# Side-chain edits in a minibinder against a helix-turn-helix DNA binding domain protein

The target was a helix-turn-helix DNA binding domain protein, and the sequence used may represent one domain of it. The binding site lay mainly on its β-strands, with contributions from nearby loops and a helix.

Target sequence: MTQTFVRINARRAELREFAEAHGWTNVSIYQYHDRFERTITLDADEPMARVAASMGWELKESLYVGYTHDNRVHDVAYHSPADQAALDGSFVTSHVAKGTNKRDKAFAHLAQPAWTPARDA

Starting design, a 92-residue minibinder: EREYAFYILFYVKGQQFLIPIFKDDDGKPSLTKEEALEIINKVAEEAREKGVSVKEVLDSAEKFLSQLLDEIKGISEEELREVFEEVRRRFQ

The two are predicted to dock like this:
């Protein structure tokens, strides 16, 4: 654990504490970025679970939160197992999210129950 | 470290990888050779830790970054090639 990461201000600490309280793990290794991950557990007979087992995939959802130097949220990007399959062999770029209330959007994503296939059907 | 401009997200064998692109003093996306070396080395380390072929991850990362070089200042195509060659050498 590096000393650089202990200097995160109270604004970001609130978001990180909220994420932890809702079962997310922050795996970011960069100062102005949070990468929250949460493992998805499905019944073995679910189609997505069978695909993941066949492909050797871990089923995770992730939320990337980018910050300005004054620690305001400027980018929020959510990805589910469905997005993983759609992006195989390709890439996306995250950019400053459109609209207002980006911090609220990050909290809203973190507050959702764990992803399920039925939610996005 | 500098403020983020955007991120590149991609998947290899079901594992997610991220390359940050930072802003220069003018607020434009930029990447220096030194930064690229540090960032790509971290990506290779993550690939190893996740049990995914480092070669496959680096091949994908180089392909995707090269497609964005017109949008990123500071590093030339030759310098980017040198970065990936060096990291590949380290992780052979």
């Amino acid at each position: 654990m590096t000393q650089t990461f202990v200097r995160i201000n109270a604004r970001r600490a609130e978001l990180r504490e909220f994420a932890e309280a809702h079962g997310w793990t922050n795996v970011s290794i960069y100062q102005y970025h949070d990468r929250f991950e949460r493992t998805i557990t499905l019944d073995a007979d679910e189609p997505m679970a069978r695909v993941a087992a066949s492909m050797g995939w871990e089923l995770k959802e992730s939320l990337y939160v980018g910050y300005t130097h004054d620690n305001r949220v400027h980018d929020v990007a959510y990805h589910s197992p469905a997005d993983q399959a759609a992006l195989d062999g390709s890439f996306v770029t995250s950019h400053v999210a459109k609209g207002t209330n980006k911090r609220d959007k990050a909290f809203a994503h973190l507050a959702q129950p764990a992803w399920t296939p039925a939610r996005d059907a | 470290e500098r403020e983020y401009a955007f991120y590149i997200l991609f998947y290899v064998k079901g594992q997610q990888f991220l390359i940050p692109i930072f802003k220069d003093d003018d607020g434009k996306p930029s990447l220096t050779k030194e930064e690229a070396l540090e960032i790509i080395n971290k990506v290779a380390e993550e690939a190893r830790e996740k049990g995914v072929s480092v070669k496959e991850v680096l091949d994908s990362a180089e392909k995707f970054l090269s497609q964005l070089l017109d949008e990123i200042k500071g590093i030339s195509e030759e310098e980017l090639r040198e970065v990936f060659e060096e990291v590949r050498r380290r992780f052979q």

All structures, and all judgments of whether an edit strengthened, weakened or maintained binding, came from computation rather than measurement.

In the starting model, the binder's first strand paired with a target strand through backbone hydrogen bonds to target Val92 and Ser94. Its second strand lay against target Tyr30, His33, Arg35 and Tyr64, and its second helix covered target Phe91. Each trial was made on the best design so far, called the parent, and compared with it. Edits always refer to binder positions, and they were carried forward only where a new parent is noted.

## The hairpin turn and its flanking strands

In trial 1, G14I made the design rank far worse. Binder Gly14 sat in the turn between the first and second strands, where its backbone hydrogen-bonded to target Gln84. The variant could not be placed reliably on the target. Glycine adopts backbone angles that are difficult for other residues, so a β-branched isoleucine may have distorted the turn.

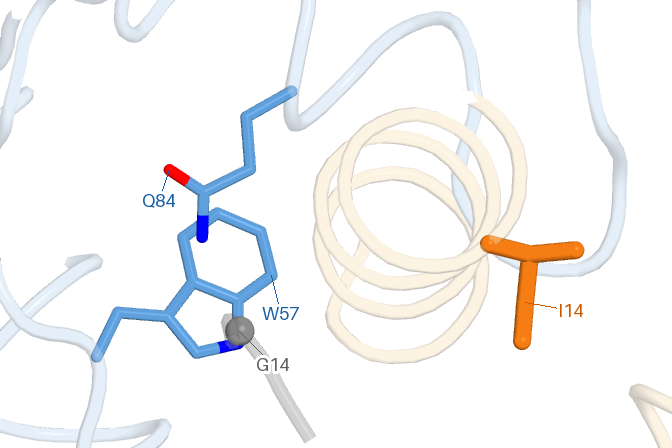
G14I is laid onto the parent's pose near target Trp57 and Gln84, with the old residue in gray, the new side chain in orange and target residues in blue. Throughout, dashed lines are the polar contacts of just the one model drawn; the text goes by what most predictions agree on, which may be fewer bonds.

Predicted affinity rose with Y7M in trial 2, and this variant became the parent. On the first strand, binder Tyr7 had rested against target His33 and Ser94. Methionine kept the backbone bond to Ser94 but packed against target Tyr64. Binder Tyr11 also gained a hydrogen bond to target His79, while binder Glu1 lost some contacts. The slimmer, flexible side chain may have let the strand settle more closely.

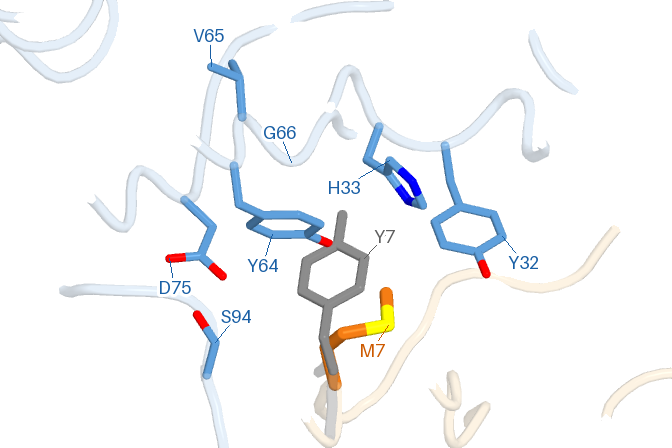
Y7M is shown among target residues including His33, Tyr64 and Ser94.

Trial 3 introduced G14S, and predicted binding was much weaker. No dependable bound arrangement emerged, so the fate of the backbone bond to target Gln84 was unknown. Because even a small polar side chain failed, the turn probably depended on glycine's conformational freedom or its lack of a side chain.

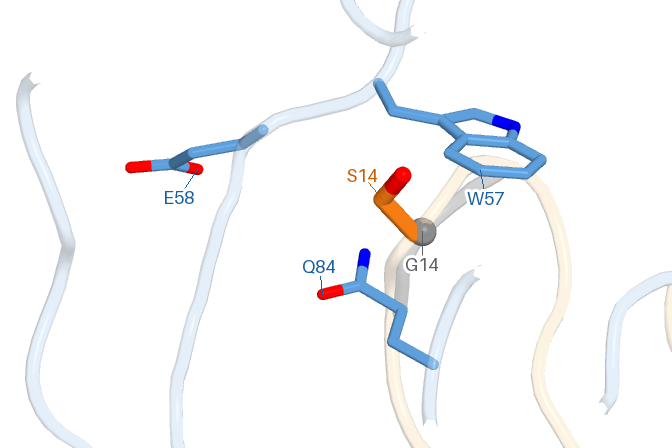
G14S is laid onto the parent's pose beside target Trp57, Glu58 and Gln84.

With P20I+F22M in trial 4, predicted affinity fell sharply. On the binder's second strand, Pro20 had packed against target Tyr30, while Phe22 only grazed target Tyr32. The variant's placement was too uncertain to assign new contacts. Proline rings often sit well on aromatic faces, so losing that pairing is a possible cause, but the two edits were not separated.

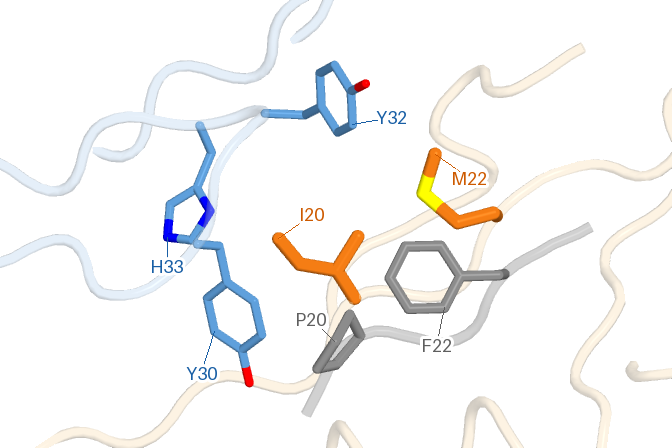
P20I+F22M is shown with target Tyr30, Tyr32 and His33.

F6M, in trial 5, left predicted affinity about the same. Methionine lay against target Thr93 and His95, as the first-strand phenylalanine had, suggesting that this contact did not require a ring. New backbone bonds around the binder's turn, to target Asp88 and Gly89, brought no net gain.

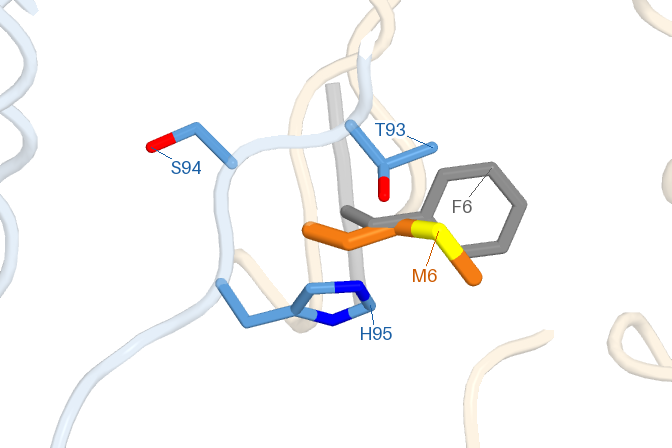
F6M is shown beside target Thr93, Ser94 and His95.

Trial 6 tested F6T, which also ranked level with the parent. Packing against target Thr93 and His95 gave way to hydrogen bonds with His95 and the backbone of target Ser94. On this fairly polar patch, the hydroxyl apparently made up for the lost hydrophobic surface.

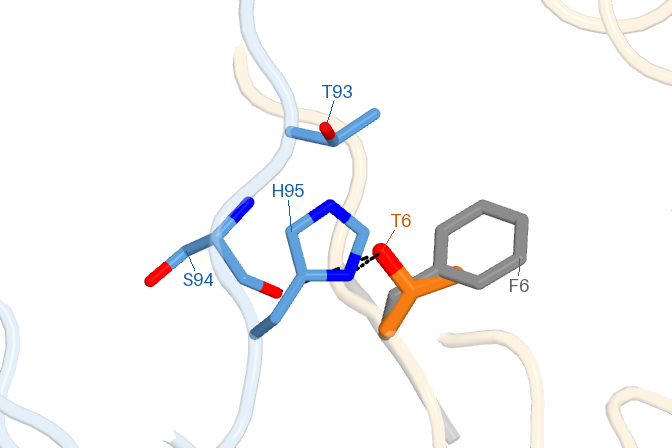
F6T is shown with target Thr93, Ser94 and His95.

In trial 7, F10T+G14L was predicted to weaken binding greatly. Binder Phe10 had packed against target Phe91, and binder Gly14 had bonded to target Gln84, but the variant gave no trustworthy complex for comparison. The earlier turn edits suggest that losing glycine could have been enough, leaving the effect of F10T unresolved.

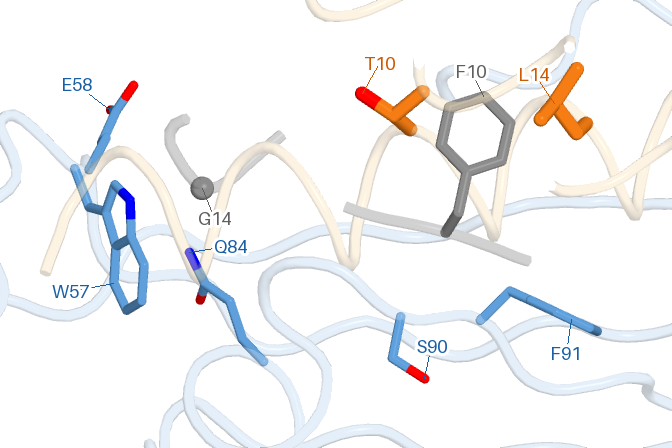
F10T+G14L is laid onto the parent's pose with target Trp57, Glu58, Gln84, Ser90 and Phe91.

## The rim near target Tyr30 and Tyr32

Predicted binding held steady with F22L in trial 8. The binder's phenylalanine had made only marginal contact with target Tyr32, and leucine made no persistent contact with the target. This position seemed to contribute little to the interface.

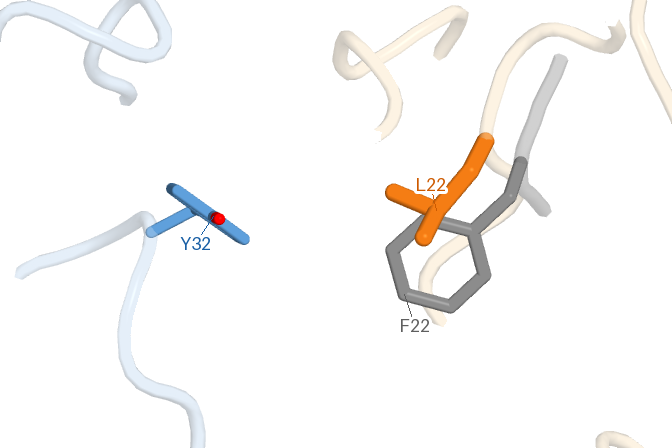
F22L is shown near target Tyr32.

Trial 9, K42T, made no appreciable difference to the ranking. Both lysine and threonine at this position in the binder's first helix touched target Tyr30. Neither the positive charge nor the long side chain appeared necessary.

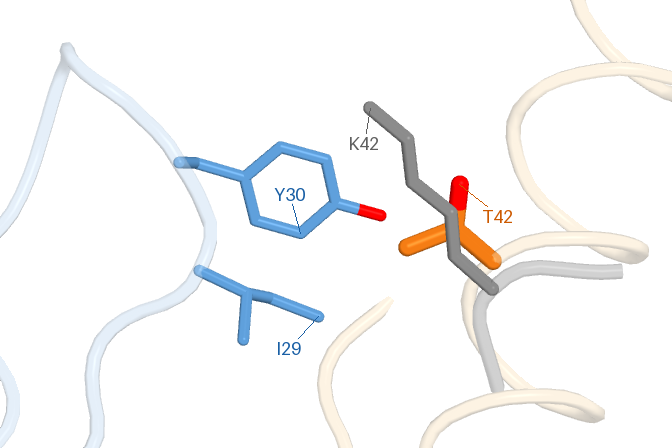
K42T is shown with target Ile29 and Tyr30.

## The surface from target Phe91 to His95

F64A increased predicted affinity in trial 10 and joined Y7M in the new parent. Binder Phe64, on the second helix, had covered target Gly89, Ser90 and Phe91, whereas alanine touched only Phe91. Backbone hydrogen bonds formed from binder Tyr11 to target Gly89 and from binder Lys13 to target Asp88, and binder Gln67 reached target Phe91. The large ring may have crowded this end of the paired strands. The same backbone bonds had appeared with F6M without benefit, however, so they were unlikely to be the whole explanation.

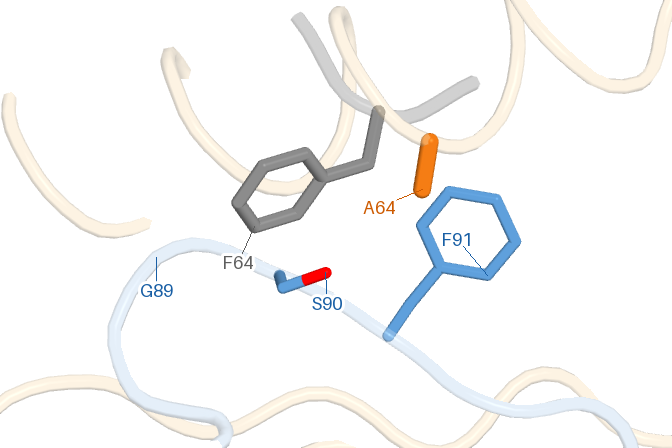
F64A is shown against target Gly89, Ser90 and Phe91.

In trial 11, F6R+F17I ranked about the same as the parent. Binder Arg6 preserved the packing against target Thr93 and His95 and added a hydrogen bond to His95. On the second strand, Ile17 lost the faint contact that binder Phe17 had made with target Arg35. The recently gained bonds to target Asp88 and Gly89 also disappeared, so gains and losses may have cancelled.

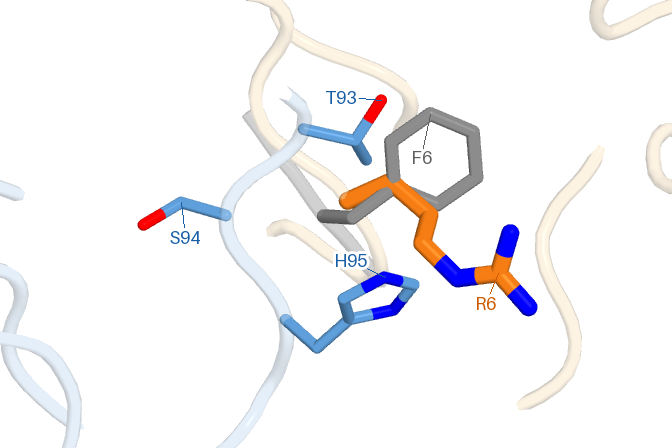
F6R is shown beside target Thr93, Ser94 and His95.

Q67A left predicted affinity essentially unchanged in trial 12. Alanine on the second helix still met target Phe91, as glutamine had. The contact probably relied on atoms near the backbone, with little help from the amide.

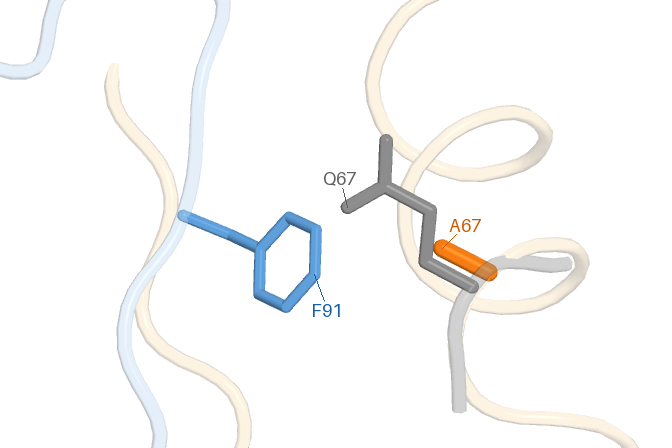
Q67A is shown next to target Phe91.

Trial 13 introduced L68W, and predicted affinity decreased steeply. Binder Leu68, also on the second helix, had packed against target Phe91 and Thr93. Tryptophan lay against target Thr93 and His95 instead, giving up Phe91. The indole was probably too large for the space that leucine occupied.

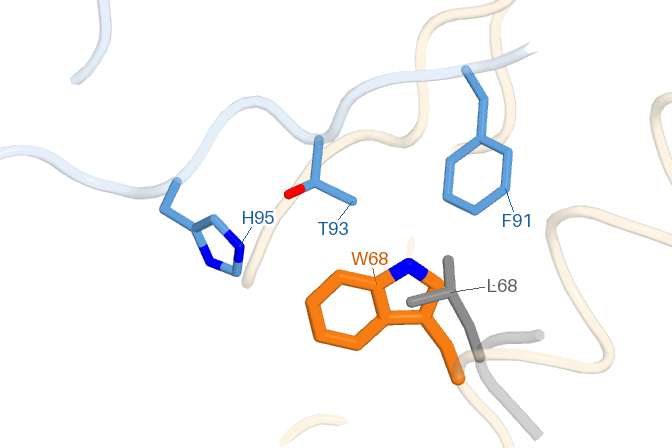
L68W is shown with target Phe91, Thr93 and His95.

## The face around target Tyr64 and neighbouring contacts

The reversal M7Y ranked far worse in trial 14. Tyrosine retained the backbone bond to target Ser94, but its packing shifted from target Tyr64 to Ser94. Binder Tyr11 lost its contacts with target His79 and its backbone bond to target Gly89. Together with trial 2, this suggested that the side chain at binder position 7 influenced how the rest of the strand was seated.

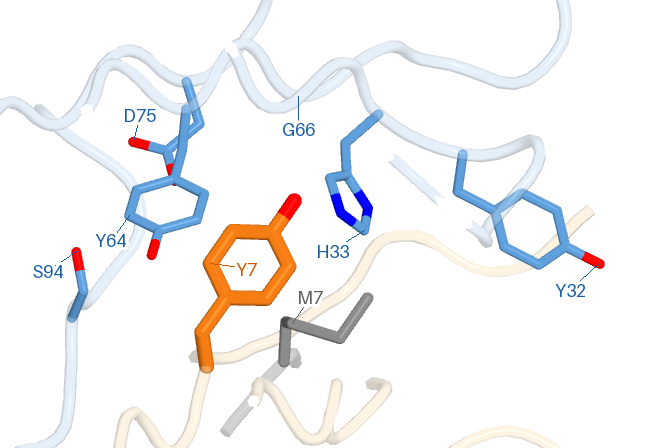
M7Y is shown among target residues including His33, Tyr64 and Ser94.

With L9H in trial 15, predicted binding was stronger, and the variant became the parent. Binder Leu9 had packed against target Tyr64, Val92 and Ser94. Histidine kept these contacts and the backbone bond to Val92, extended to target His79 and Thr93, and hydrogen-bonded to Ser94. A flat ring with polar nitrogens plausibly suited this mixture of aromatic and hydroxyl groups. Binder Gln16 also gained a hydrogen bond to target Arg35.

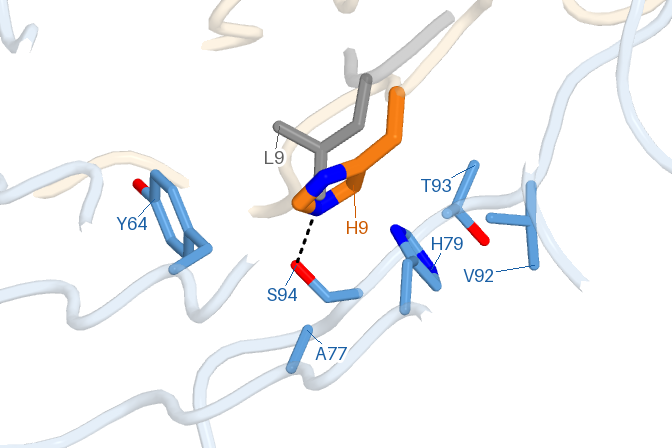
L9H is shown with target Tyr64, Ala77, His79, Val92, Thr93 and Ser94.

Predicted affinity fell greatly with H9Q in trial 16. Glutamine reproduced histidine's hydrogen bonds to target Val92 and Ser94 but lost the ring's packing, and the new bond from binder Gln16 to target Arg35 disappeared. Hydrogen bonding alone therefore seemed insufficient at binder position 9. Leucine had supplied packing and glutamine a polar group, while histidine supplied both.

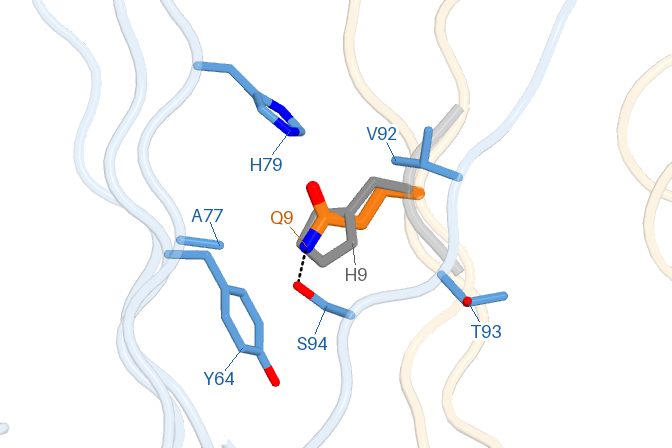
H9Q is shown among target residues including Tyr64, His79, Val92 and Ser94.

Trial 17 combined E1R+L68Y and ranked much worse. At the binder's N-terminus, arginine only brushed target His69, as glutamate had. Binder Tyr68 kept leucine's contact with target Phe91 and added target Thr93, but binder Ile8 lost Phe91 and binder Lys63 lost a hydrogen bond to the backbone of target Gly89. Crowding by the aromatic ring would agree with the L68W result, although a contribution from E1R could not be excluded.

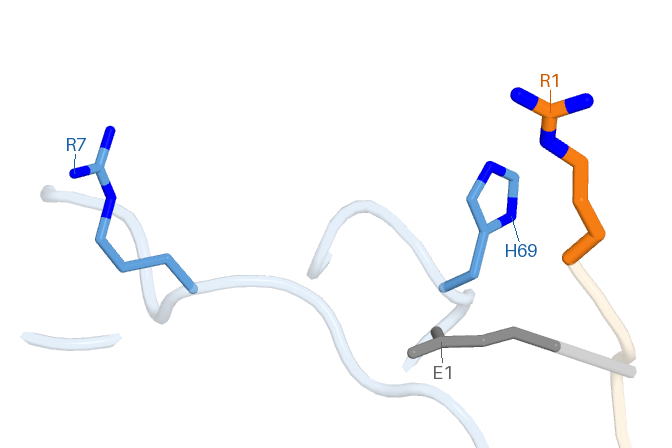
E1R is shown near target Arg7 and His69.

In trial 18, H9T+A64F made predicted binding far weaker. Binder Thr9 held the backbone bond to target Val92 but packed only against target His79 and no longer bonded to target Ser94. Binder Phe64 again spread across target Gly89, Ser90 and Phe91, and binder Tyr11 lost hydrogen bonds to target Ser62 and His79. Each edit removed a previously favored residue, so both may have contributed.

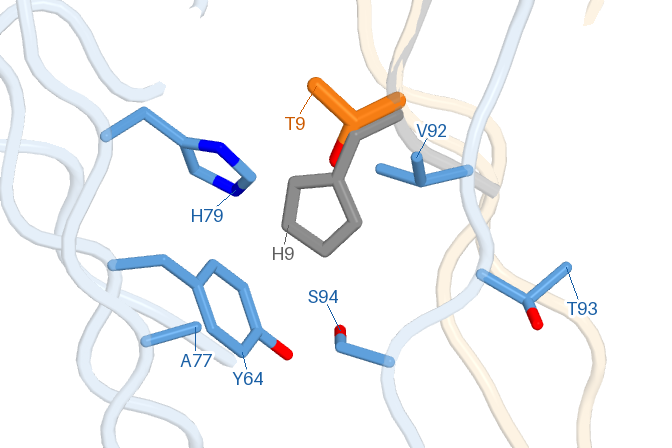
H9T is shown with target residues including Tyr64, His79, Val92 and Ser94.

## The N-terminal loop and the patch around target Arg35

E3P+L18D produced a large rise in predicted affinity in trial 19, and the variant became the parent. In the N-terminal loop, binder Glu3 had scarcely reached target Thr68, whereas proline packed against target His69. On the second strand, binder Leu18 had rested against target His33, Arg35 and Tyr64. Aspartate gave up Tyr64 but formed a salt bridge with Arg35, a hydrogen bond to His33 and a backbone hydrogen bond to target Tyr30. Binder Glu1 gained contacts with target Tyr30 and Gln31, while binder Tyr4 lost bonds to target Tyr64 and Asp75.

A carboxylate plausibly complemented the arginine and histidine better than leucine did, and proline may have steadied the loop. Neither edit was tested alone, so the gain could be assigned only to the pair.

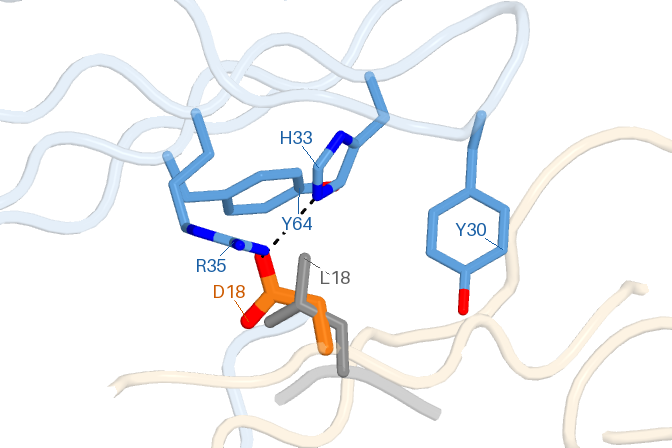
L18D is shown with target Tyr30, His33, Arg35 and Tyr64.

## The interface as a whole

The best design came from trial 19. It carried E3P+Y7M+L9H+L18D+F64A and ranked far better than the starting design, with a confidently predicted interface.

Final sequence: ERPYAFMIHFYVKGQQFDIPIFKDDDGKPSLTKEEALEIINKVAEEAREKGVSVKEVLDSAEKALSQLLDEIKGISEEELREVFEEVRRRFQ

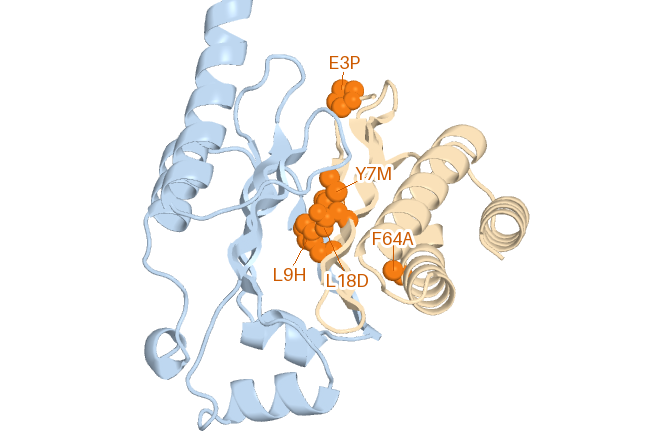
The final complex is shown with the target in pale blue, the binder in pale orange and the side chains that differ from the start as orange spheres.

The predictions favored a binder whose first strand paired with the target backbone at Gly89, Val92 and Ser94. Along that strand, they preferred a flexible methionine at position 7, against target Tyr64, and a histidine at position 9 that could both pack and hydrogen-bond. Binder Tyr11, which was never varied, extended this surface to target His79, Gln84 and Leu87. Glycine was favored at position 14 in the turn. Around target Phe91, the second helix did best with aliphatic side chains, a small alanine at 64 and leucine at 68. An aspartate at binder position 18, facing target His33 and Arg35, was favored in combination with proline at position 3.

Binder positions 6, 42 and 67 tolerated the substitutions tried, and position 22 accepted leucine. The predictions argued against replacing binder Gly14, placing tyrosine at 7, using glutamine or threonine at 9, or putting bulky aromatic rings at 64 or 68. Some of that evidence came from paired edits, as did the more tentative case for keeping binder Pro20 against target Tyr30.